# Mutations in an antibody Fv against a Chloroflexota DUF1858 protein

The binder, an antibody Fv, covered a surface of helices and loops on a DUF1858 domain-containing protein from Chloroflexota. This surface combined a hydrophobic loop, a neighbouring nonpolar helical patch and several acidic side chains. All structures and binding effects described here were computed, and none was measured.

Target sequence: MKDEIVAHSLPTSDMTVAEVLEYWPETVSVFQDFKTACVGCVMAPFDTMSDVARIYQLELSEIIEALHRAVKMADQDGGPATD

Starting design: VH: QVQLQESGPGLVAPSQSLSITCTVSGFSSEKDVDNWVRQPPGKGLEWLGMILSNGRTYYNSALKSRLSISKDNSKSQVFLKMNSLHTDDTARYYCARFYEGGIYYWGQGTTVTVSS VL: DIVLTQSPASLSASVGETVTITCRASGNVLFLLAWYQQKQGKSPQLLVYYISNLADGVPSRFSGSGSGTQYSLKINSLQPDDFGSYYCQHVAPRTTFGGGTKLEIK

Modelled complex:
């Protein structure tokens, strides 16, 4: 598919959970960590990162930084392993 | 409880446009995510697109050039428009609402036949 | 876009049997996989979301499992009410359904 939606080099606060996972699958661990630390958090696929922060009273900047770290670490390691 | 009801034209000629209205009643949240799904006779489900509460839309890549989804929150209605109809567009058209991790609430669907 | 391949396309089974329906994805769907049941002439109904979470009111004899590109829906102790078609779905910005599995009574 064309990269119209993937024009962003890093996750942004306006992206949904599903978009972030589609374009950066390596971020799955960030969402799993938040689900584990937040009892009762469902992480609805079409909530934006801003929505997640608001609903679960999390710091948006920390979520975004964690996502950025996961993306940057995958780039430094030569990318994620293939399936 | 959420109820969805589709209203469409029934029979449409090829090359014309399809317009279907989904009227939603019952419980609503600020984060409603509404979907259009169709099913040709005897075949499987085909997702067409969705619209989020803020108006952002996503479309099936193969159909994107012919689809337009919109909504009117004041009337609790969601709209599907599909241009340049072919006989292959004959199907039952559903509107449905996403909840948590899946499409939980479904309308009864409305049959659209594209025929000369 | 992710392509979902379900198998078998159709299945005959008797009441009381255990059946398994599979869904294979062309790429990793992570945890964003759902299952639906559609009885003849009716609208689809959500059965399972996030691979293994049962939707409200779904009997515990249904279970979902899998990871990566391989997923399964298992129905223990098949009941008369379970006949119909089953679909997997990758929940994504451009979501897709599997081709379906028709479950018929033997």
């Amino acid at each position: 598919m064309k990269d119209e939606i993937v024009a962003h080099s890093l996750p942004t606060s306006d992206m949904t959970v599903a978009e972030v996972l589609e374009y950066w699958p390596e971020t799955v661990s960030v969402f799993q960590d938040f689900k584990t630390a937040c009892v009762g958090c469902v992480m609805a696929p079409f909530d934006t990162m801003s929505d997640v922060a608001r609903i679960y009273q999390l710091e948006l900047s920390e979520i975004i930084e964690a996502l950025h770290r996961a993306v940057k670490m995958a780039d430094q390691d030569g990318g994620p392993a293939t399936d | 409880q959420v109820q969805l009801q589709e209203s469409g034209p029934g029979l449409v000629a090829p090359s014309q446009s399809l317009s279907i209205t989904c009227t939603v009643s019952g419980f609503s949240s600020e984060k409603d995510v509404d979907n259009w799904v169709r099913q040709p006779p005897g075949k499987g489900l085909e997702w067409l697109g969705m619209i989020l509460s803020n108006g952002r839309t996503y479309y099936n890549s193969a159909l994107k050039s012919r689809l337009s989804i919109s909504k009117d929150n004041s009337k609790s209605q969601v709209f599907l428009k599909m241009n340049s109809l072919h006989t292959d567009d004959t199907a039952r058209y559903y509107c449905a609402r996403f909840y948590e991790g899946g499409i939980y609430y479904w309308g009864q669907g409305t049959t659209v036949t594209v025929s000369s | 876009d992710i392509v979902l391949t379900q198998s078998p396309a159709s299945l005959s089974a008797s009441v009381g049997e255990t059946v398994t329906i599979t869904c294979r994805a062309s790429g990793n769907v992570l945890f964003l996989l759902a299952w639906y049941q559609q009885k003849q002439g009716k609208s689809p109904q959500l059965l399972v979301y996030y691979i293994s979470n049962l939707a409200d009111g779904v009997p515990s004899r249904f279970s979902g499992s899998g990871s990566g590109t391989q997923y399964s829906l298992k129905i223990n102790s098949l009941q008369p009410d379970d006949f119909g078609s089953y679909y997997c779905q990758h929940v994504a910005p451009r979501t897709t359904f599997g081709g379906g599995t028709k479950l018929e009574i033997k």

Residues are numbered sequentially along each chain, not by an antibody scheme. At the start, hydrophobic residues from both antibody chains gathered around target Pro45 and Phe46, while light-chain CDR-L1 covered target Leu21 and Val28. Heavy-chain Arg56 and light-chain Arg94 formed salt bridges with target Glu19 and Glu22, respectively. Each variant was built from the current lead, initially the starting design, and compared with it.

## Light-chain G27D and N28Y

Neither Gly27 nor Asn28, both in light-chain CDR-L1, had a lasting contact with the target. The variant scored below the starting design and was dropped.

The model could not place it on the target with confidence. No lost contact explained this, although replacing a glycine can restrict the shapes open to a loop.

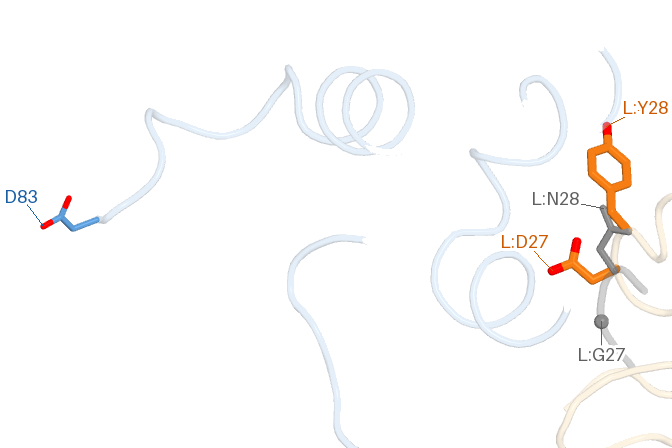
Light-chain G27D and N28Y with target Asp83, showing old side chains in gray, new ones in orange and target residues in blue. The close-ups each come from a single predicted structure, whose polar contacts are dashed; the text follows the consensus of the predictions, so the two can differ.

## Heavy-chain E100W and light-chain P93H

Heavy-chain Glu100 had only grazed target Val42, Ala44 and Pro45, whereas light-chain Pro93 lay against target Ala18, Glu19 and Glu22. Computed binding went down, and the starting design stayed.

No reliable binding pose emerged. The proline may have held CDR-L3 in a shape that fitted the helix, but the bulky tryptophan could also have been responsible.

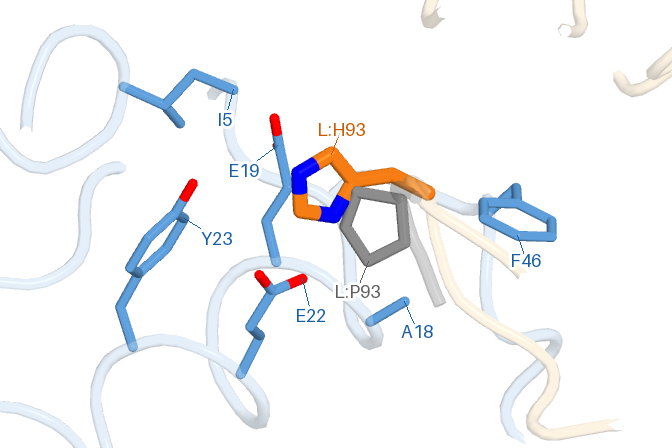
Light-chain P93H laid onto the earlier design's pose, with target Ala18, Glu19, Glu22 and Phe46.

## Heavy-chain Y58L and light-chain L30W

Heavy-chain Tyr58 had rested on target Glu19 and hydrogen-bonded to it, and light-chain Leu30 touched target Leu21 and Val28. This variant scored about level with the current lead and was not adopted.

Heavy-chain Leu58 hardly reached target Glu19, while light-chain Trp30 lay on target Pro25 and Val28. Either both mutations were tolerated, or the larger nonpolar ring offset the lost hydrogen bond.

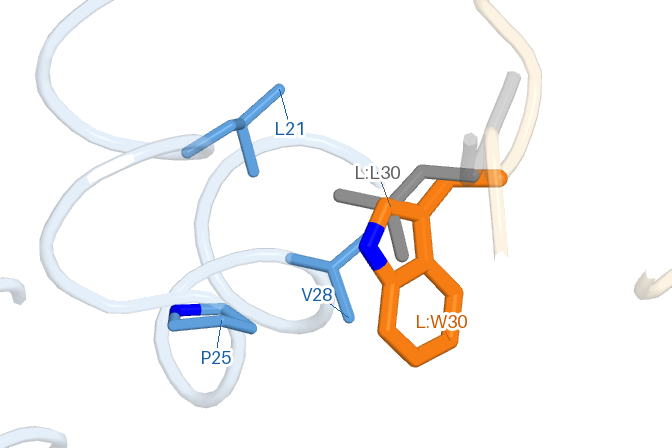
Light-chain L30W with target Leu21, Pro25 and Val28.

## Light-chain Y50W and A92N

Light-chain Tyr50, in CDR-L2, had hydrogen-bonded to the backbone of target Val42 and Met43 and leaned on Val42 and Pro45. Light-chain Ala92 only brushed target Ala18, Glu22 and Phe46. The result was a poorer predicted binder, which was discarded.

Its position on the target was uncertain. Tryptophan is wider than tyrosine and lacks its hydroxyl, so it may have been unable to make the same backbone bonds.

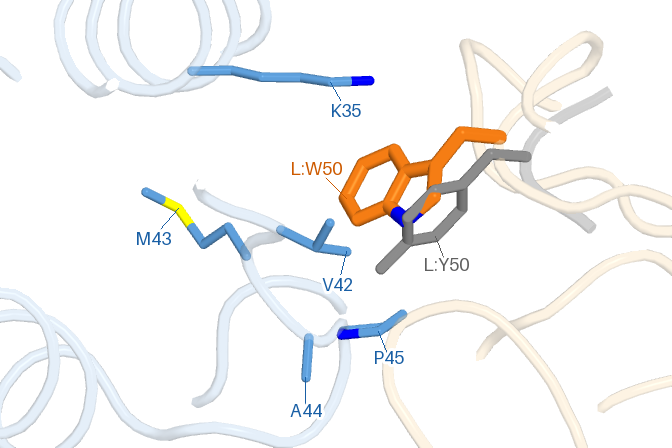
Light-chain Y50W with target Lys35, Val42, Met43, Ala44 and Pro45.

## Heavy-chain K31N, T57L and E100K

Heavy-chain Lys31, in CDR-H1, had formed salt bridges with target Asp47 and Asp51 and touched Ile55, but sat near the like charge of target Arg54. Heavy-chain Thr57 had no stable contact, and Glu100 skimmed the target's hydrophobic loop. Computed binding went up, making this variant the current lead.

Heavy-chain Asn31 hydrogen-bonded to target Asp47, plausibly keeping a polar link without the repulsion. Heavy-chain Leu57 stayed off the target and Lys100 still only skimmed it, though a positive charge may have suited this acidic protein. The three contributions could not be separated.

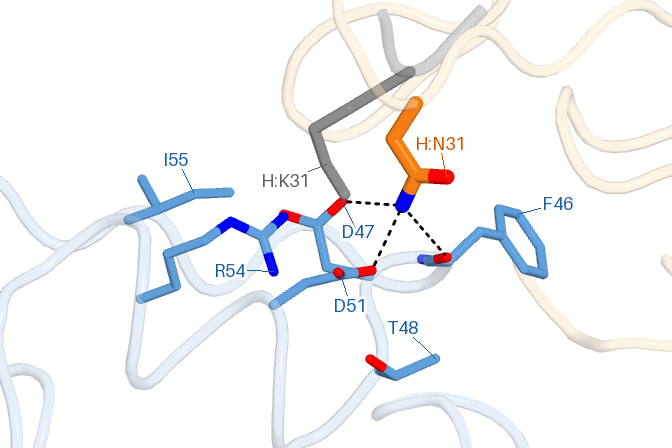
Heavy-chain K31N with target Asp47, Asp51, Arg54 and Ile55.

## Light-chain L32I and V91A

In the current lead, light-chain Leu32 touched target Leu21 and Pro45, and light-chain Val91 sat against target Pro45 and Phe46. By the model, the variant was less likely to bind, so neither mutation was kept.

Light-chain Ile32 retained the same partners, but Ala91 no longer reached target Pro45. Heavy-chain Tyr58 and light-chain Pro93 also lost their packing against target Glu19. Shortening the valine may have loosened the hydrophobic centre of the interface.

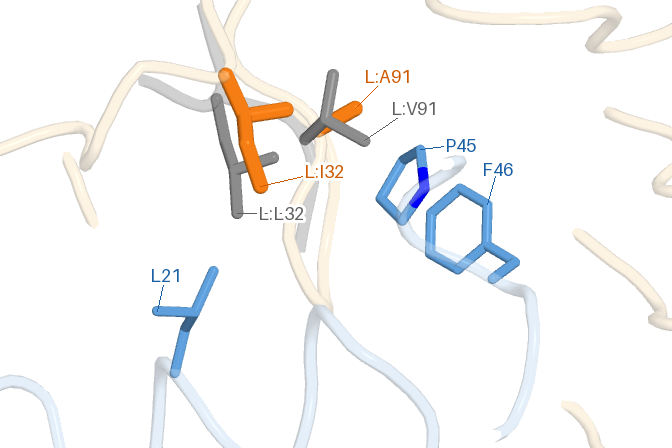
Light-chain L32I and V91A with target Leu21, Pro45 and Phe46.

## Heavy-chain Y58R and light-chain L32F

These mutations replaced the heavy-chain tyrosine bonded to target Glu19 and the light-chain leucine lying on target Leu21 and Pro45. The variant scored below the current lead and was set aside.

Heavy-chain Arg58 formed a salt bridge with target Glu22, and light-chain Phe32 added target Val17 to its partners. However, heavy-chain Glu30 lost its salt bridge to target Arg54, light-chain Phe31 left target Leu21, and light-chain Tyr50 lost its bond to target Val42. The new side chains may have made their contacts by shifting the rest of the interface.

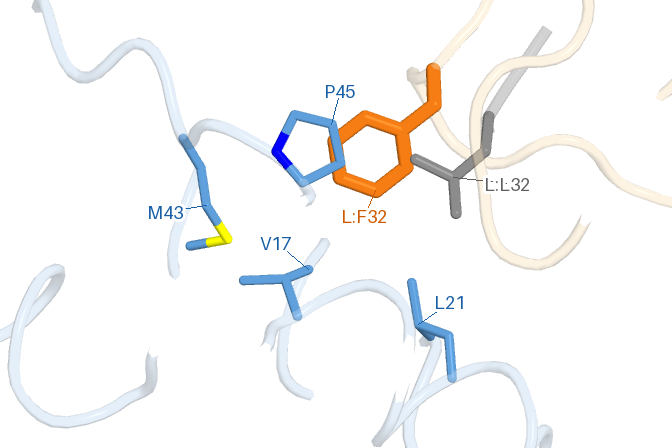
Light-chain L32F with target Val17, Leu21, Met43 and Pro45.

## Heavy-chain F98N and Y104G

In heavy-chain CDR-H3, Phe98 had pressed against target Pro45 and Phe46, while Tyr104 made no persistent contact. The pair gave a better predicted binder, which became the current lead.

Heavy-chain Asn98 only grazed target Phe46, and Gly104 remained out of contact. Light-chain Tyr49, a framework residue, now met target Val42, while light-chain Tyr50 lost its packing and hydrogen bond there. These contacts did not readily explain the gain, which might have come from a change in CDR-H3 shape.

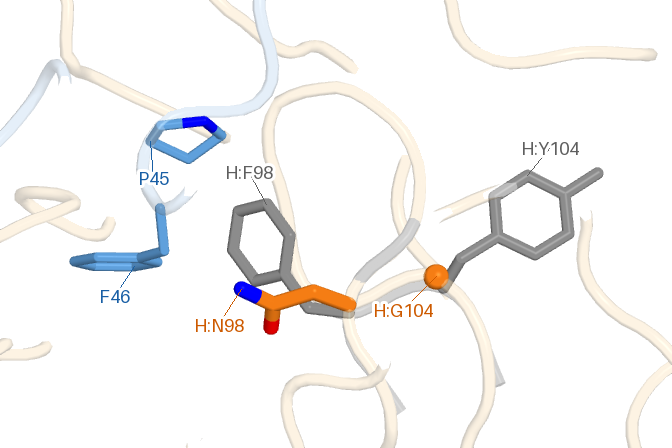
Heavy-chain F98N and Y104G with target Pro45 and Phe46.

## Heavy-chain K100D and light-chain L30G

Heavy-chain Lys100 by now rested on target Val42, and light-chain Leu30 covered target Leu21, Pro25 and Val28. Computed binding went down sharply, and the current lead was retained.

The model found no dependable pose. Glycine removed a side chain from the nonpolar helical patch, and aspartate brought negative charge back toward an acidic target. Either could have been costly.

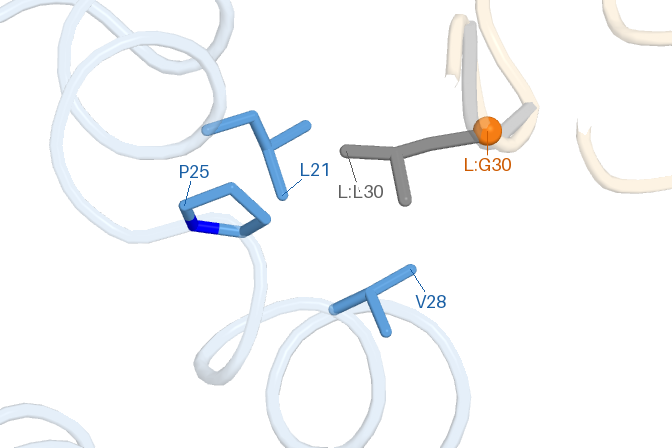
Light-chain L30G laid onto the earlier design's pose, with target Leu21, Pro25 and Val28.

## Heavy-chain Y59G and N98S, with light-chain F31A

Heavy-chain Tyr59 had no regular target partner, and heavy-chain Asn98 lightly touched target Phe46. Light-chain Phe31 lay against the target's Leu21, Val28 and Phe31. This combination scored far below the current lead and was dropped.

Light-chain Ala31 and heavy-chain Ser98 held no stable contacts, and heavy-chain Gly59 only brushed target Met1 and Asp3. Light-chain Leu32 gained target Ala18 and Pro45, but light-chain Tyr49 left target Val42. Uncovering the helical patch was a likely cost, and the glycine may also have unsettled CDR-H2.

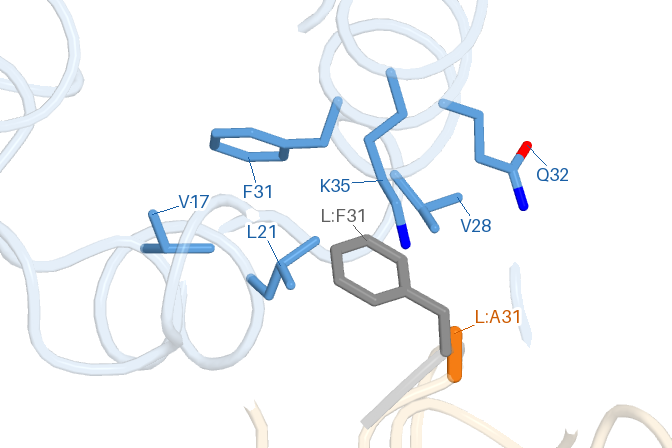
Light-chain F31A with target Leu21, Val28, Phe31 and Gln32.

## Light-chain Y50V and A92L

Light-chain Tyr50 still hydrogen-bonded to the backbone of target Met43, and light-chain Ala92 just reached target Phe46. The model rated the variant less likely to bind, and it was not carried forward.

Light-chain Val50 touched target Val42, and light-chain Leu92 touched target Ala18. Further packing appeared on target Glu19, Met43 and Phe46, but heavy-chain Asn31 lost its bond to target Asp47 and heavy-chain Lys100 left target Val42. Valine's side chain cannot hydrogen-bond, and the added packing apparently did not make up for the missing polar links.

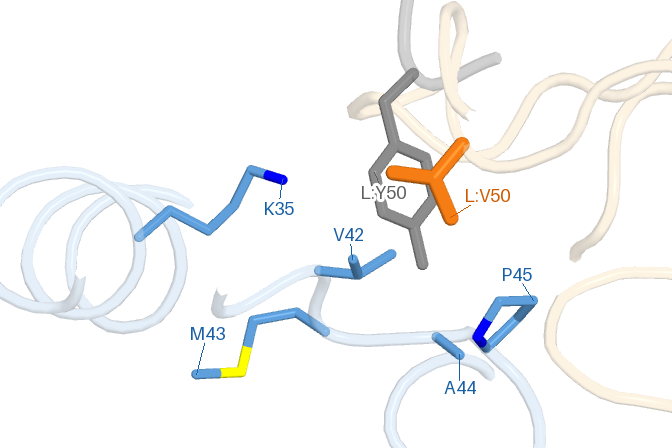
Light-chain Y50V with target Lys35, Val42, Met43 and Pro45.

## Heavy-chain L52T and light-chain V91M

Heavy-chain Leu52 had made only glancing contact with target Thr16 and Phe46, while light-chain Val91 sat on target Pro45 and Phe46. The variant was a far poorer predicted binder and was discarded.

It took a different pose, with heavy-chain Thr52 on target Pro25 and light-chain Met91 without a steady partner. Methionine may have been too long for the valine's place, just as alanine may have been too short.

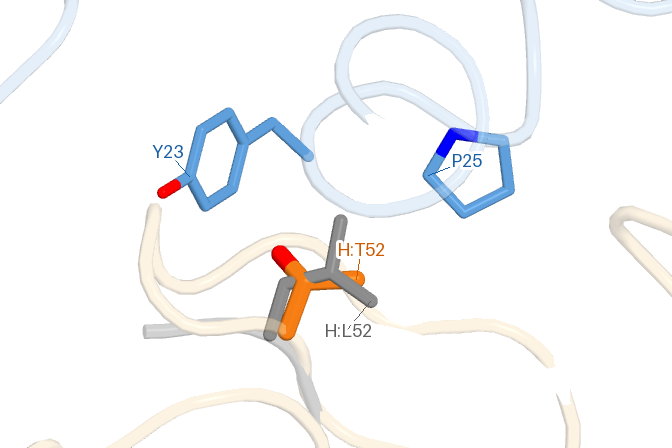
Heavy-chain L52T with target Tyr23 and Pro25, the old binder laid onto the new pose.

## Light-chain A92L and P93R

In light-chain CDR-L3, Ala92 had skimmed target Phe46 and Pro93 had fitted against target Ala18, Glu19 and Glu22. With both replaced, computed binding went down, leaving the current lead unchanged.

Light-chain Leu92 met target Ala18 and Glu22, and light-chain Arg93 made a salt bridge with target Glu22 and a hydrogen bond to Tyr23. Light-chain Tyr50 also gained packing on the hydrophobic loop. Yet heavy-chain Arg56 and Tyr58 lost hydrogen bonds to target Asp14 and Glu19, respectively, and light-chain Val91 left target Phe46. A bulkier CDR-L3 probably displaced its neighbours.

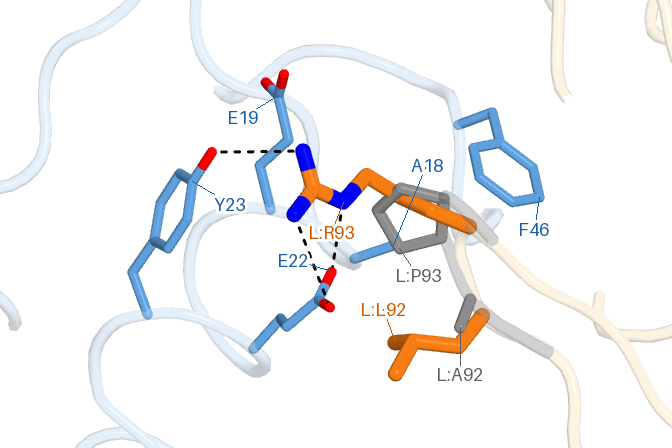
Light-chain A92L and P93R with target Ala18, Glu19, Glu22, Tyr23 and Phe46.

## Light-chain F31L and T95S

Light-chain Phe31 had covered the target's Leu21, Val28 and Phe31, whereas light-chain Thr95 had no consistent contact. The variant scored above the current lead and replaced it.

Light-chain Leu31 lay on target Val28, Phe31 and Gln32, and light-chain Ser95 stayed out of contact. Light-chain Leu32 gained target Ala18 and Pro45, and light-chain Tyr50 gained target Lys35, although heavy-chain Arg56 lost its bond to target Asp14. Leucine may have let its neighbours settle closer while still covering the patch, which alanine had not done. An indirect effect of T95S remained possible.

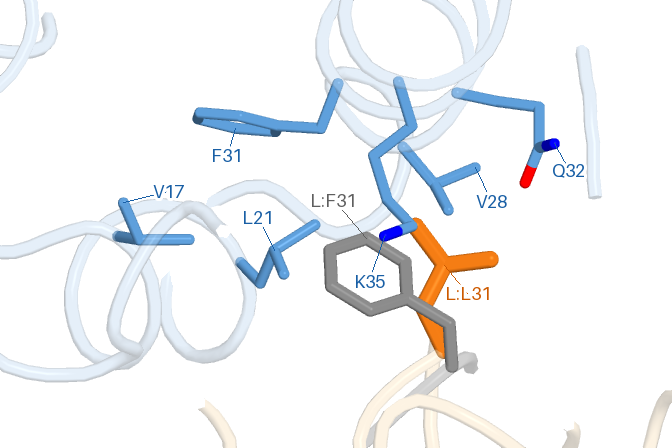
Light-chain F31L with target Leu21, Val28, Phe31, Gln32 and Lys35.

## Heavy-chain N98Y and light-chain Y50Q

Heavy-chain Asn98 had scarcely met target Phe46. Light-chain Tyr50 lay along target Lys35 and Met43 and bonded to the Met43 backbone. By the model, this variant was much less likely to bind, and it was dropped.

No trustworthy pose was obtained. Glutamine can hydrogen-bond but lacks tyrosine's flat packing surface, and restoring an aromatic ring at heavy-chain position 98 may have crowded the interface.

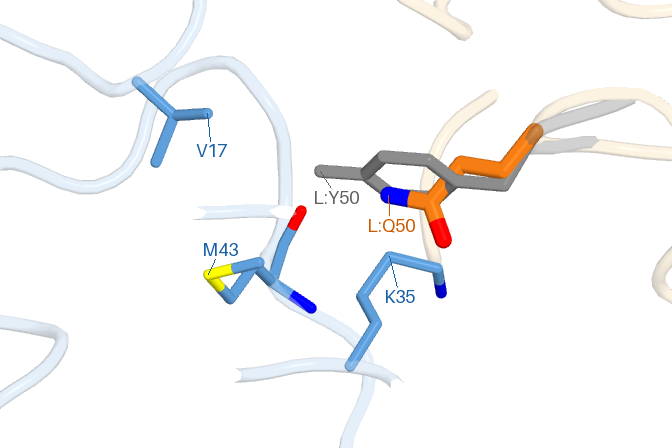
Light-chain Y50Q laid onto the earlier design's pose, with target Val17, Lys35 and Met43.

## Heavy-chain Y58L and Y59G

Heavy-chain Tyr58 hydrogen-bonded to target Glu19, and its neighbour Tyr59 now rested on target Asp3. Computed binding went down steeply, so the current lead stood.

Heavy-chain Leu58 only brushed target Glu19 and Phe46, heavy-chain Gly59 had no stable contact, and light-chain Tyr50 left target Lys35. Y58L had earlier appeared in a neutral variant, whereas both variants with Y59G fared much worse. That pointed to the glycine, perhaps through a loosened CDR-H2, without isolating it.

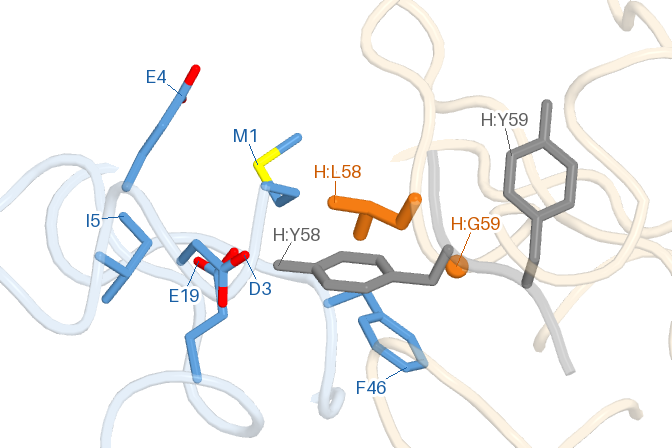
Heavy-chain Y58L and Y59G with target Met1, Asp3, Glu19 and Phe46.

## The final design

The best design overall was the lead produced by light-chain F31L and T95S, which also carried heavy-chain K31N, T57L, F98N, E100K and Y104G. It was a far better predicted binder than the starting design, and its interface was modelled with confidence.

Final design: VH: QVQLQESGPGLVAPSQSLSITCTVSGFSSENDVDNWVRQPPGKGLEWLGMILSNGRLYYNSALKSRLSISKDNSKSQVFLKMNSLHTDDTARYYCARNYKGGIGYWGQGTTVTVSS VL: DIVLTQSPASLSASVGETVTITCRASGNVLLLLAWYQQKQGKSPQLLVYYISNLADGVPSRFSGSGSGTQYSLKINSLQPDDFGSYYCQHVAPRSTFGGGTKLEIK

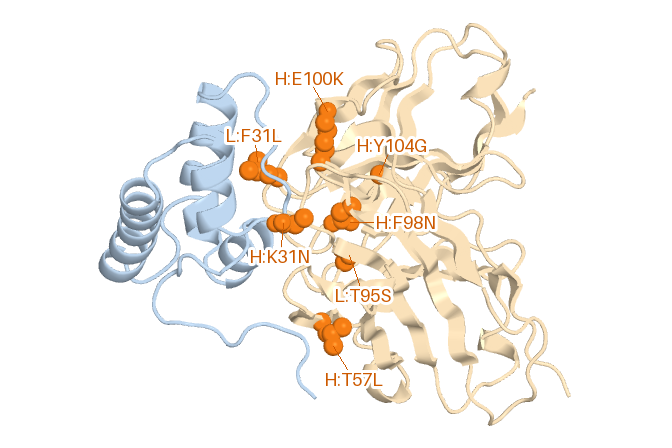
The whole final complex, with the target in pale blue, the binder in pale orange and side chains that differ from the start as orange spheres.

## What the predictions favored for this target

Every variant combined mutations, so preferences at single positions were inferred. The predictions favored medium-sized hydrophobic side chains over the target's nonpolar surface. Heavy-chain Val33, Met50 and Leu52 and light-chain Val91 and Pro93 surrounded target Phe46. Light-chain leucines at positions 30, 31 and 32 covered the helical patch and reached target Pro45. Light-chain position 50 did best as tyrosine, which offered both a ring for packing and a hydroxyl for the target's Met43 backbone.

Around the acidic residues, the predictions favored hydrogen-bond donors and positive charge kept clear of target Arg54. Heavy-chain Asn31 bonded to target Asp47 and Asp51, and heavy-chain Arg56 and Tyr58 engaged target Glu19. Elsewhere in the heavy chain, the best combination had tyrosine at 59, asparagine at 98 and lysine at 100.

The predictions argued against cutting light-chain positions 30 and 31 or heavy-chain position 59 down to very small residues, resizing light-chain Val91, replacing light-chain Tyr50, or adding bulk at light-chain positions 92 and 93. Variants that gained a salt bridge to target Glu22 while losing established contacts elsewhere were poorer predicted binders.